Biochemist: The target is a bacterial FMN-dependent NADH-azoreductase: MTHILIVESSPRGTESASRKLTGKLRERLEMQYPEATIIERDLVKDALPQLDQPTLKAISTKDPVEAESLKEAAYLSDQLVDELMMSDLLVIACPMWNFGIPPSLKAWIDYVVRAGKTFNYAGAG

The starting binder is a nanobody: QVQLVESGGGLVQAGDSLTLSCAASGRTDSVLSYGWFRQHPGKEREFVASIFRKTKRTYYADSVKGRFTISRDDVKNMVYLQMNSLKPEDTAVYYCAATTTLPRYGAAEDYQYWGQGTQVTVSS

In silico complex, binder last:
Amino acid sequence: MTHILIVESSPRGTESASRKLTGKLRERLEMQYPEATIIERDLVKDALPQLDQPTLKAISTKDPVEAESLKEAAYLSDQLVDELMMSDLLVIACPMWNFGIPPSLKAWIDYVVRAGKTFNYAGAG
Amino acid sequence: QVQLVESGGGLVQAGDSLTLSCAASGRTDSVLSYGWFRQHPGKEREFVASIFRKTKRTYYADSVKGRFTISRDDVKNMVYLQMNSLKPEDTAVYYCAATTTLPRYGAAEDYQYWGQGTQVTVSS
Repeated sequence: MTHILIVESSPRGTESASRKLTGKLRERLEMQYPEATIIERDLVKDALPQLDQPTLKAISTKDPVEAESLKEAAYLSDQLVDELMMSDLLVIACPMWNFGIPPSLKAWIDYVVRAGKTFNYAGAG
Repeated sequence: QVQLVESGGGLVQAGDSLTLSCAASGRTDSVLSYGWFRQHPGKEREFVASIFRKTKRTYYADSVKGRFTISRDDVKNMVYLQMNSLKPEDTAVYYCAATTTLPRYGAAEDYQYWGQGTQVTVSS
């Protein structure tokens, strides 16, 4: 079963060019993968909480004892990582934003880019 | 649509071990989290343990930490609760639950699918 995760960061509203393009892409994915599960993570509709210091510490620590004691603070990050890890295809809808990506998309990236969970450091000996 | 069927409950003595099983069927590949909850007589369901389907990250209520272990068999679509050092206070109906959305920590109301429950009775 193909799993597709669409991460939407465009402003709300039917007038958004990025959301119109995302809608067309979803229709094409449904035609190409008629049995796929498509999950939409709408970062504007369901905004992520601001990444606070306890959460940052919980997701960045390398100390197993500290990680266990802060495990509940990392709960949302762990959920989003699990959602990402179950997907076979990731679609990131990123509208043109003044000199960068939408703040909501940056927040999602901060939650999911985890050393040892979604990437590994190179060259460690 | 996800269907859940618990088994393995029964009557045991304090200090005994027991393993609960939960067979999941249907669109289980969309499940984000499985959980075990329990309901004491006259009380609301309380969180026992949860596991994320893909990463297998686990969480436990303080009252069961160190005694209970949640695990999952991906191939068989089974969720287990190994219960060691059982106490009379563990007597409850145990429910398997699943959700395809992001549940808040320990929040039973955020789980979409539920089994029928299995009784665990611990006598002294």

How does it sit?

Structural biologist: Every structure and binding outcome here is a prediction, not a measurement. Numbering runs sequentially along each chain. The nanobody's CDR2 lies along a target helix, contacting K71, Y75, D78, Q79, D82, M85 and M86. CDR3 meets the same helix and the target's R41, while CDR1 reaches strand residues H3 and T37. This design is our initial reference.

Biochemist: D29G with Y105N in the binder: keep or toss?

Structural biologist: Toss; predicted binding worsens sharply, and no reliable pose emerges. D29 in CDR1 lay against the target's M1 and H3, while Y105 in CDR3 hydrogen-bonded to E72 and rested on Y75. Both replacements are smaller, so either could give up useful contact.

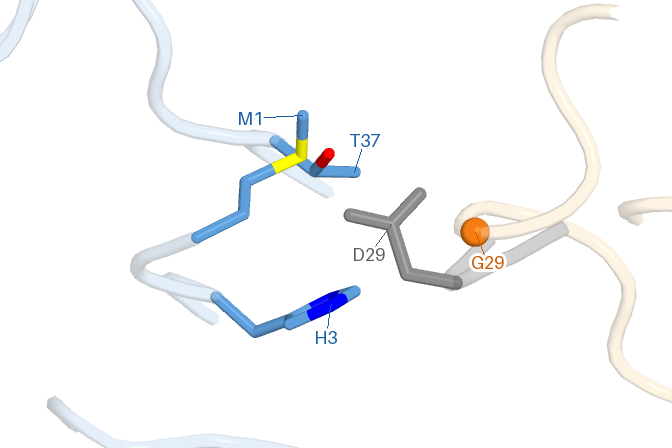
D29G near target M1, H3 and T37, with the old side chain gray, the new residue orange and target residues blue. Each close-up shows one of several predicted models, with close polar atoms joined by dashes; a bond that most other predictions lack is treated as absent in the text.

Biochemist: Do S30R and Y59F together reduce affinity?

Structural biologist: Yes, the predicted drop is large, with no settled pose. S30 in CDR1 only grazed the target. Y59 in CDR2 leaned on the target's K71 and Y75 and hydrogen-bonded to D78. Phenylalanine lacks the hydroxyl for that bond, though this candidate cannot separate the swaps.

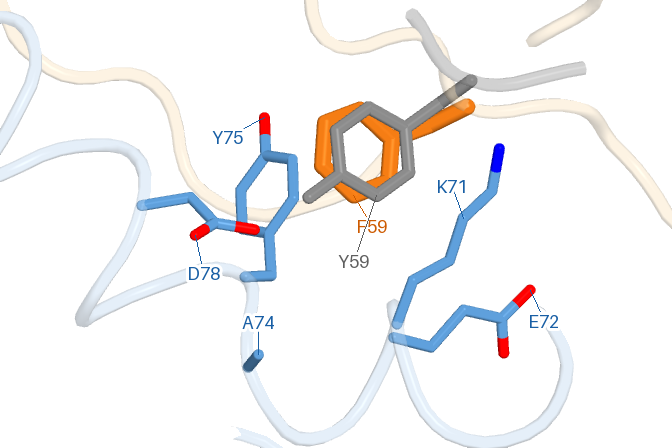
Y59F beside target K71, Y75 and D78.

Biochemist: Is binding lost with Y59V and Y111F?

Structural biologist: Yes, predicted binding declines steeply, and the placement is uncertain. Valine has neither Y59's ring nor its hydroxyl. Y111 in CDR3 merely brushed the target's Y75, so I suspect position 59 more.

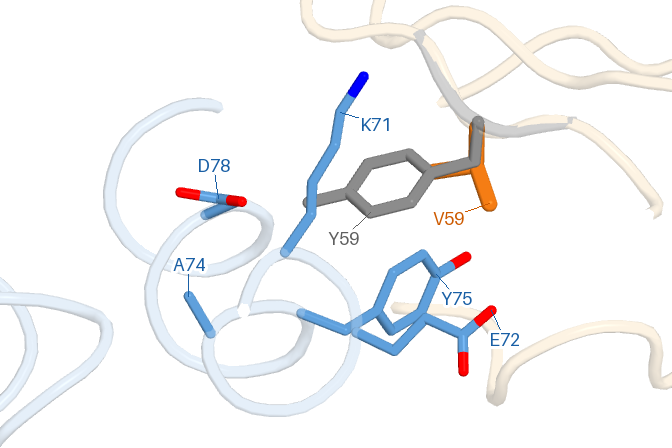
Y59V overlaid on the reference pose, with target K71, Y75 and D78.

Biochemist: Y59R plus R104G: good idea or bad idea?

Structural biologist: Bad idea, by the prediction; binding plunges and no convincing complex forms. Arginine at 59 could in principle pair with the target's D78, but it would also bring positive charge near K71. R104 in CDR3 hardly touched Y75, yet glycine could loosen that loop.

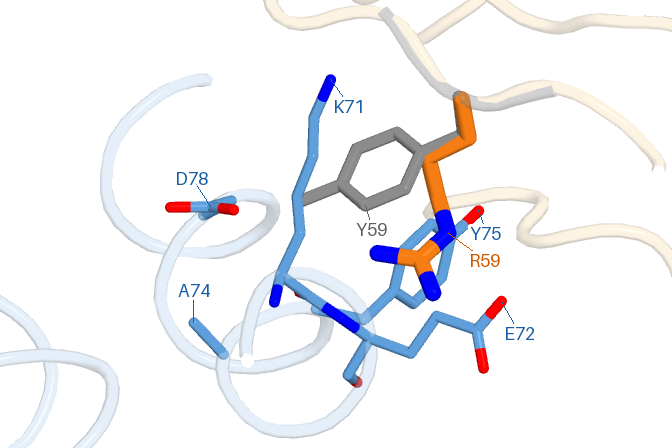
Y59R overlaid on the reference pose, with target K71, Y75 and D78.

Biochemist: T55Y alone: keep or toss?

Structural biologist: Toss; modelled binding is far weaker, without a dependable pose. T55 in CDR2 hydrogen-bonds to the target's D82 through both backbone and side chain, and nestles against M85. Tyrosine is probably too bulky to preserve that close fit.

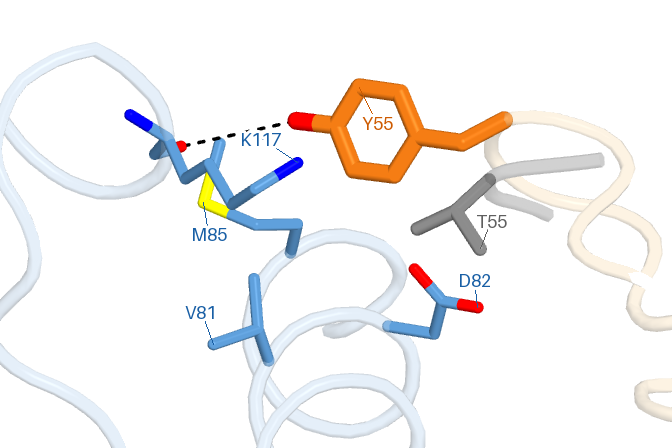
T55Y beside target V81, D82, M85 and K117.

Biochemist: Do R53W and K54I lower affinity?

Structural biologist: Yes, greatly, in the prediction, and the binder finds no clear seat. In CDR2, R53 skimmed the target's D82 and M86, while K54 made a backbone hydrogen bond to D82 and lay over M85 and M86. Methionines usually suit hydrophobic partners, so the trouble may be shape: a bulky tryptophan or a branched isoleucine.

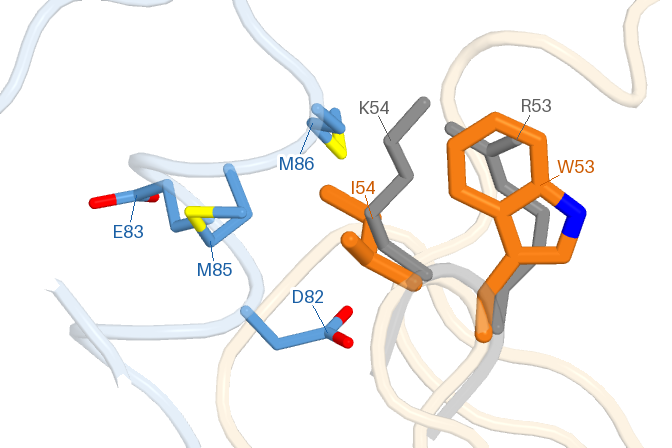
R53W and K54I overlaid on the reference pose, with target D82, M85 and M86.

Biochemist: Is binding lost with R104Y?

Structural biologist: Yes, computed binding falls a long way, leaving no trustworthy pose. R104 had only a glancing contact with the target's Y75, so the contacts don't explain this.

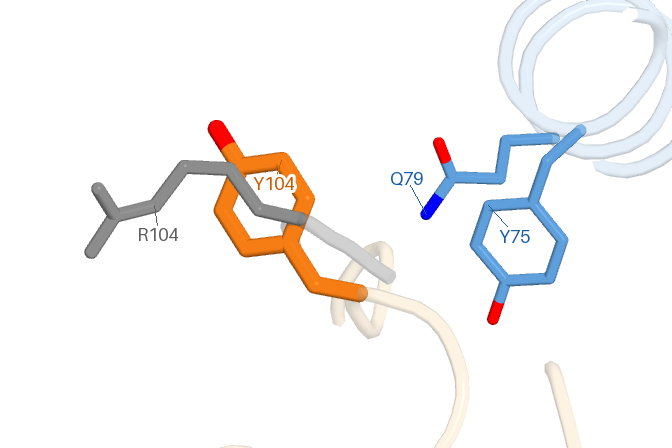
R104Y near target Y75 and Q79.

Biochemist: V31M with T55Y: good idea or bad?

Structural biologist: Bad; predicted binding drops heavily, and the pose is unresolved. V31 in CDR1 scarcely reached the target's M86. T55Y, which removes threonine's hydroxyl from beside D82, did this much alone, so all we learn about V31M is that it offers no rescue.

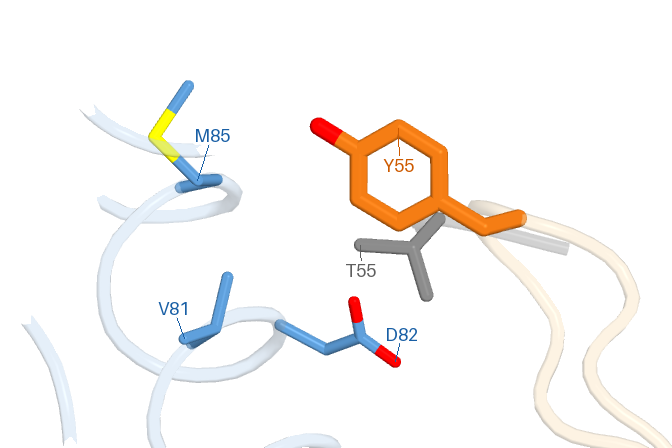
T55Y beside target V81, D82 and M85.

Biochemist: S30I and Y111R: keep or toss?

Structural biologist: Toss; predicted binding worsens, though a pose survives. I30 packs against the target's T37, which serine only grazed, and R111 brushes Y75 as tyrosine did. The binder's L32 also shifts from D82 toward M86. These contacts don't clearly account for the decline.

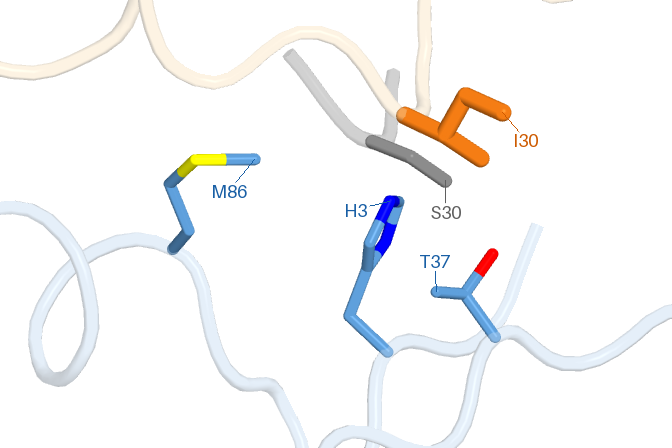
S30I near target H3, T37 and M86.

Biochemist: Does S30R on its own reduce affinity?

Structural biologist: No, it raises predicted affinity, and this candidate becomes the reference. R30 lies against the target's T37, and its neighbors adjust. The binder's D29 trades packing on H3 for a hydrogen bond to T37, L32 leaves D82 and E83 for M86, and R53 settles on M86 too. Isoleucine also reached T37, so that contact may not be the whole explanation. The result also points to Y59F as the problem in the earlier pairing.

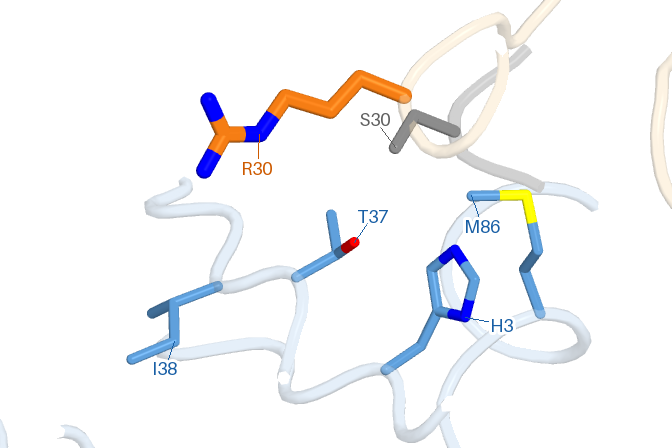
S30R near target H3, T37, I38 and M86.

Biochemist: Is binding lost with K54F and L102F?

Structural biologist: Yes, modelled binding declines sharply. F54 touches the target's M86 but gives up M85 and the backbone bond to D82. In CDR3, L102 rested on R41 and Q79; F102 leaves R41 and lies along Q79, D82 and E83. CDR1 loses its hold on H3 and T37, and the binder's R57 nears the like-charged R114. The whole binder seems to have shifted.

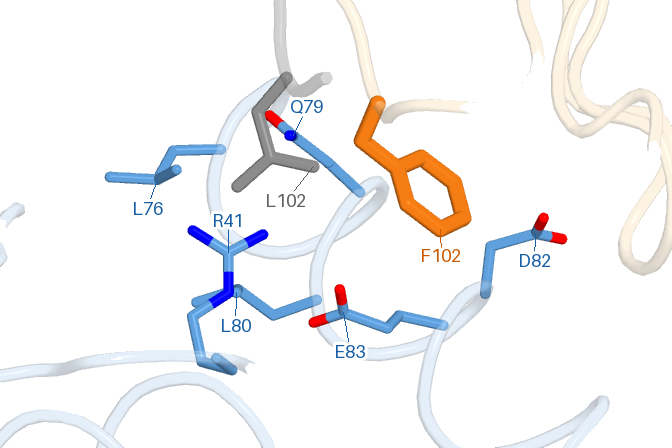
L102F among target R41, L76, Q79, L80, D82 and E83.

Biochemist: L32I: good idea or bad idea?

Structural biologist: Bad idea; expected binding collapses, with no credible pose. L32 in CDR1 rested on the target's M86. Isoleucine is just as hydrophobic but branches closer to the backbone, which may disturb the loop.

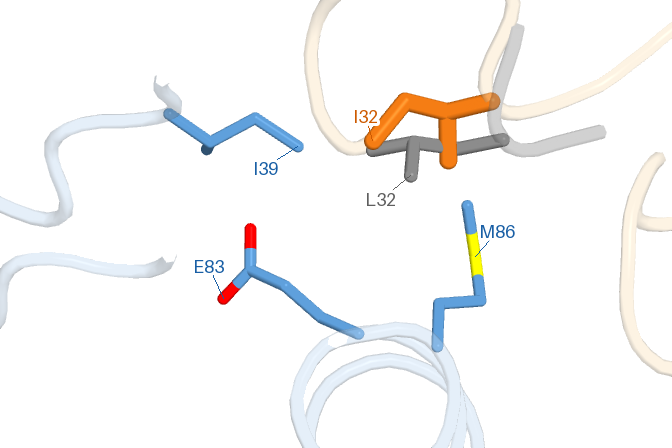
L32I near target I39, E83 and M86.

Biochemist: F52L with L102F: keep or toss?

Structural biologist: Keep; predicted binding improves, so both swaps join S30R in the reference. F102 now retains the target's R41 and Q79 and adds L76, L80 and E83, a leucine-lined patch suited to a large hydrophobic ring. In CDR2, L52 lets go of Y75 but keeps D78, Q79 and D82. The binder's R30 gains I39, and Y59 packs against D78. Perhaps shrinking 52 lets F102 seat properly, but neither swap is isolated.

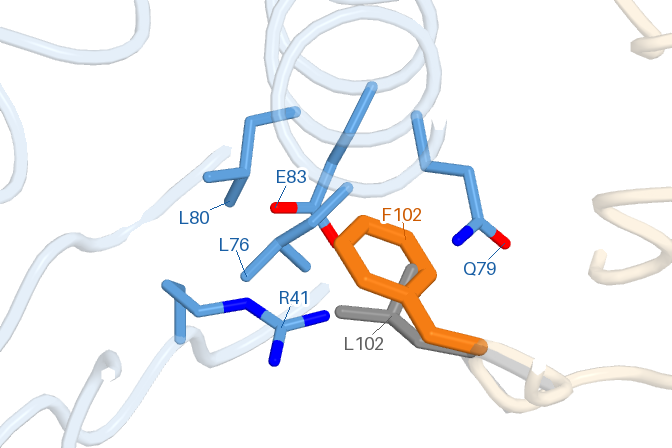
L102F among target R41, L76, Q79, L80 and E83.

Biochemist: Does R104K reduce affinity?

Structural biologist: Yes, severely in the model, and the pose becomes unreliable. Lysine keeps the charge, and R104's faint contact with the target's Y75 explains little. Since tyrosine also fared poorly here, arginine may be supporting the shape of CDR3.

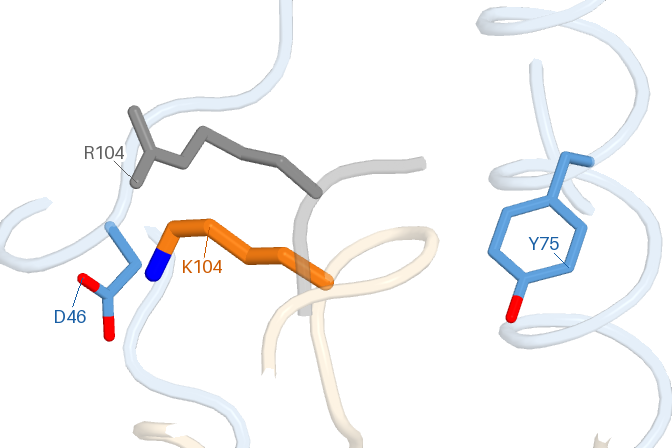
R104K near target D46 and Y75.

Biochemist: Is binding lost with L52Y and R53L?

Structural biologist: Yes, predicted binding falls steeply, with no definite placement. L52 fitted against the target's D78, Q79 and D82, where tyrosine might be crowded. R53 touched M86 and, in this reference, made a backbone bond to D82. Leucine removes its positive charge beside an acidic stretch. Either swap could be responsible.

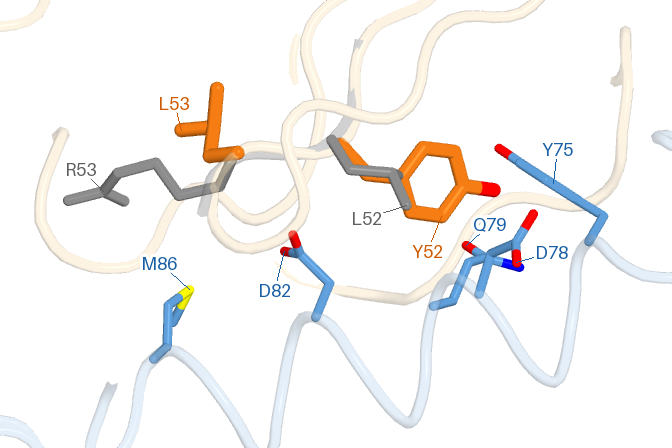
L52Y and R53L overlaid on the reference pose, with target Y75, D78, Q79, D82 and M86.

Biochemist: L32K plus K54F: good idea or bad?

Structural biologist: Good idea; predicted affinity rises, and the reference takes both. K32 exchanges leucine's contact with the target's M86 for a salt bridge to E83, despite the like-charged R41 nearby. F54 keeps the backbone bond to D82 and covers M85 and M86, flexible nonpolar partners for an aromatic ring. The binder's D29 also packs against T37. The credit can't be divided, but K54F and L102F, so costly together earlier, evidently depend on their surroundings.

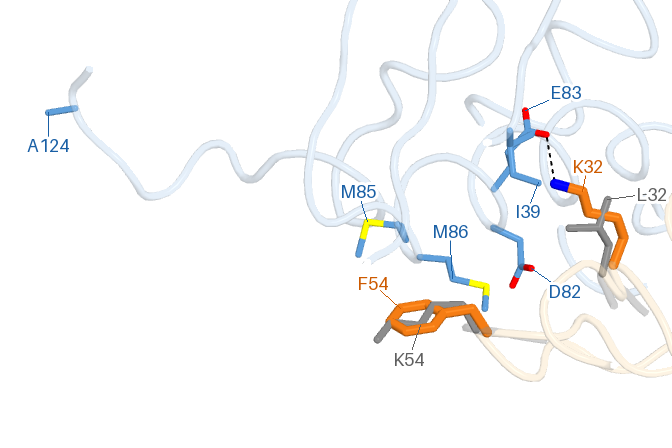
L32K and K54F near target I39, D82, E83, M85 and M86.

Biochemist: R53M with F54L: keep or toss?

Structural biologist: Toss; computed binding is much worse, and no firm pose remains. R53 lay on the target's M86, and F54 spanned M85 and M86. Leucine offers less surface, and methionine removes the charge. Every replacement of R53 has fared poorly, though always with a partner swap.

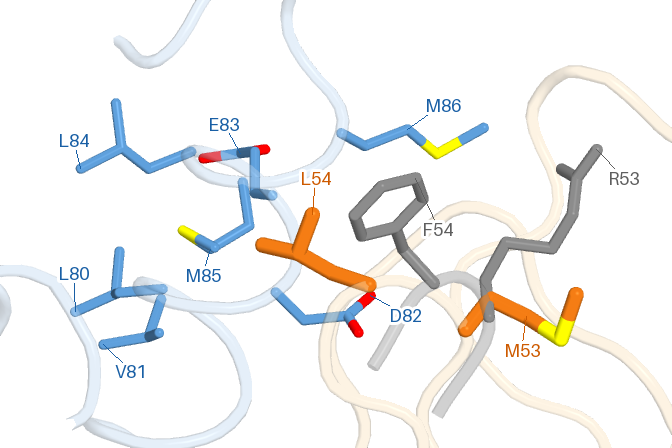
R53M and F54L overlaid on the reference pose, with target D82, E83, M85 and M86.

Biochemist: Which design comes out best overall?

Structural biologist: The one carrying S30R, L32K, F52L, K54F and L102F. Its predicted binding is far better than the start's, and its interface is modelled with confidence: QVQLVESGGGLVQAGDSLTLSCAASGRTDRVKSYGWFRQHPGKEREFVASILRFTKRTYYADSVKGRFTISRDDVKNMVYLQMNSLKPEDTAVYYCAATTTFPRYGAAEDYQYWGQGTQVTVSS

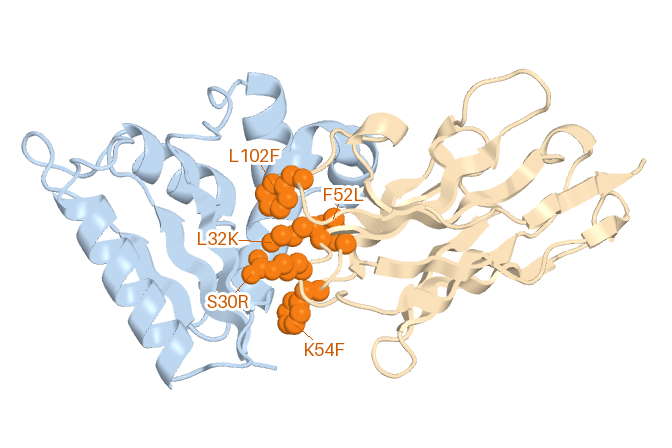
The final complex, with the target pale blue, the binder pale orange and side chains differing from the start as orange spheres.

Biochemist: So what does this target want from a binder?

Structural biologist: The predictions favor polar partners for the helix's acidic residues. The binder's Y59 and R57 engage the target's D78, a small hydroxyl-bearing T55 and the backbone at 54 hold D82, and K32 pairs with E83. Nonpolar patches take aromatic rings: F54 over M85 and M86, and F102 against L76 and L80, in a design with the smaller leucine at 52. Y105 rests on E72 and Y75. At the strands, D29 bonds to H3 and T37, while the long R30 reaches T37, I39 and the backbone of I38.

They disfavor tyrosine at 55, isoleucine at 32 and replacing R104, however peripheral it looks. Paired swaps also suggest leaving Y59 and R53 alone. Avoid assuming that a conservative swap is safe, or that the aromatic rings will help without the right neighbors.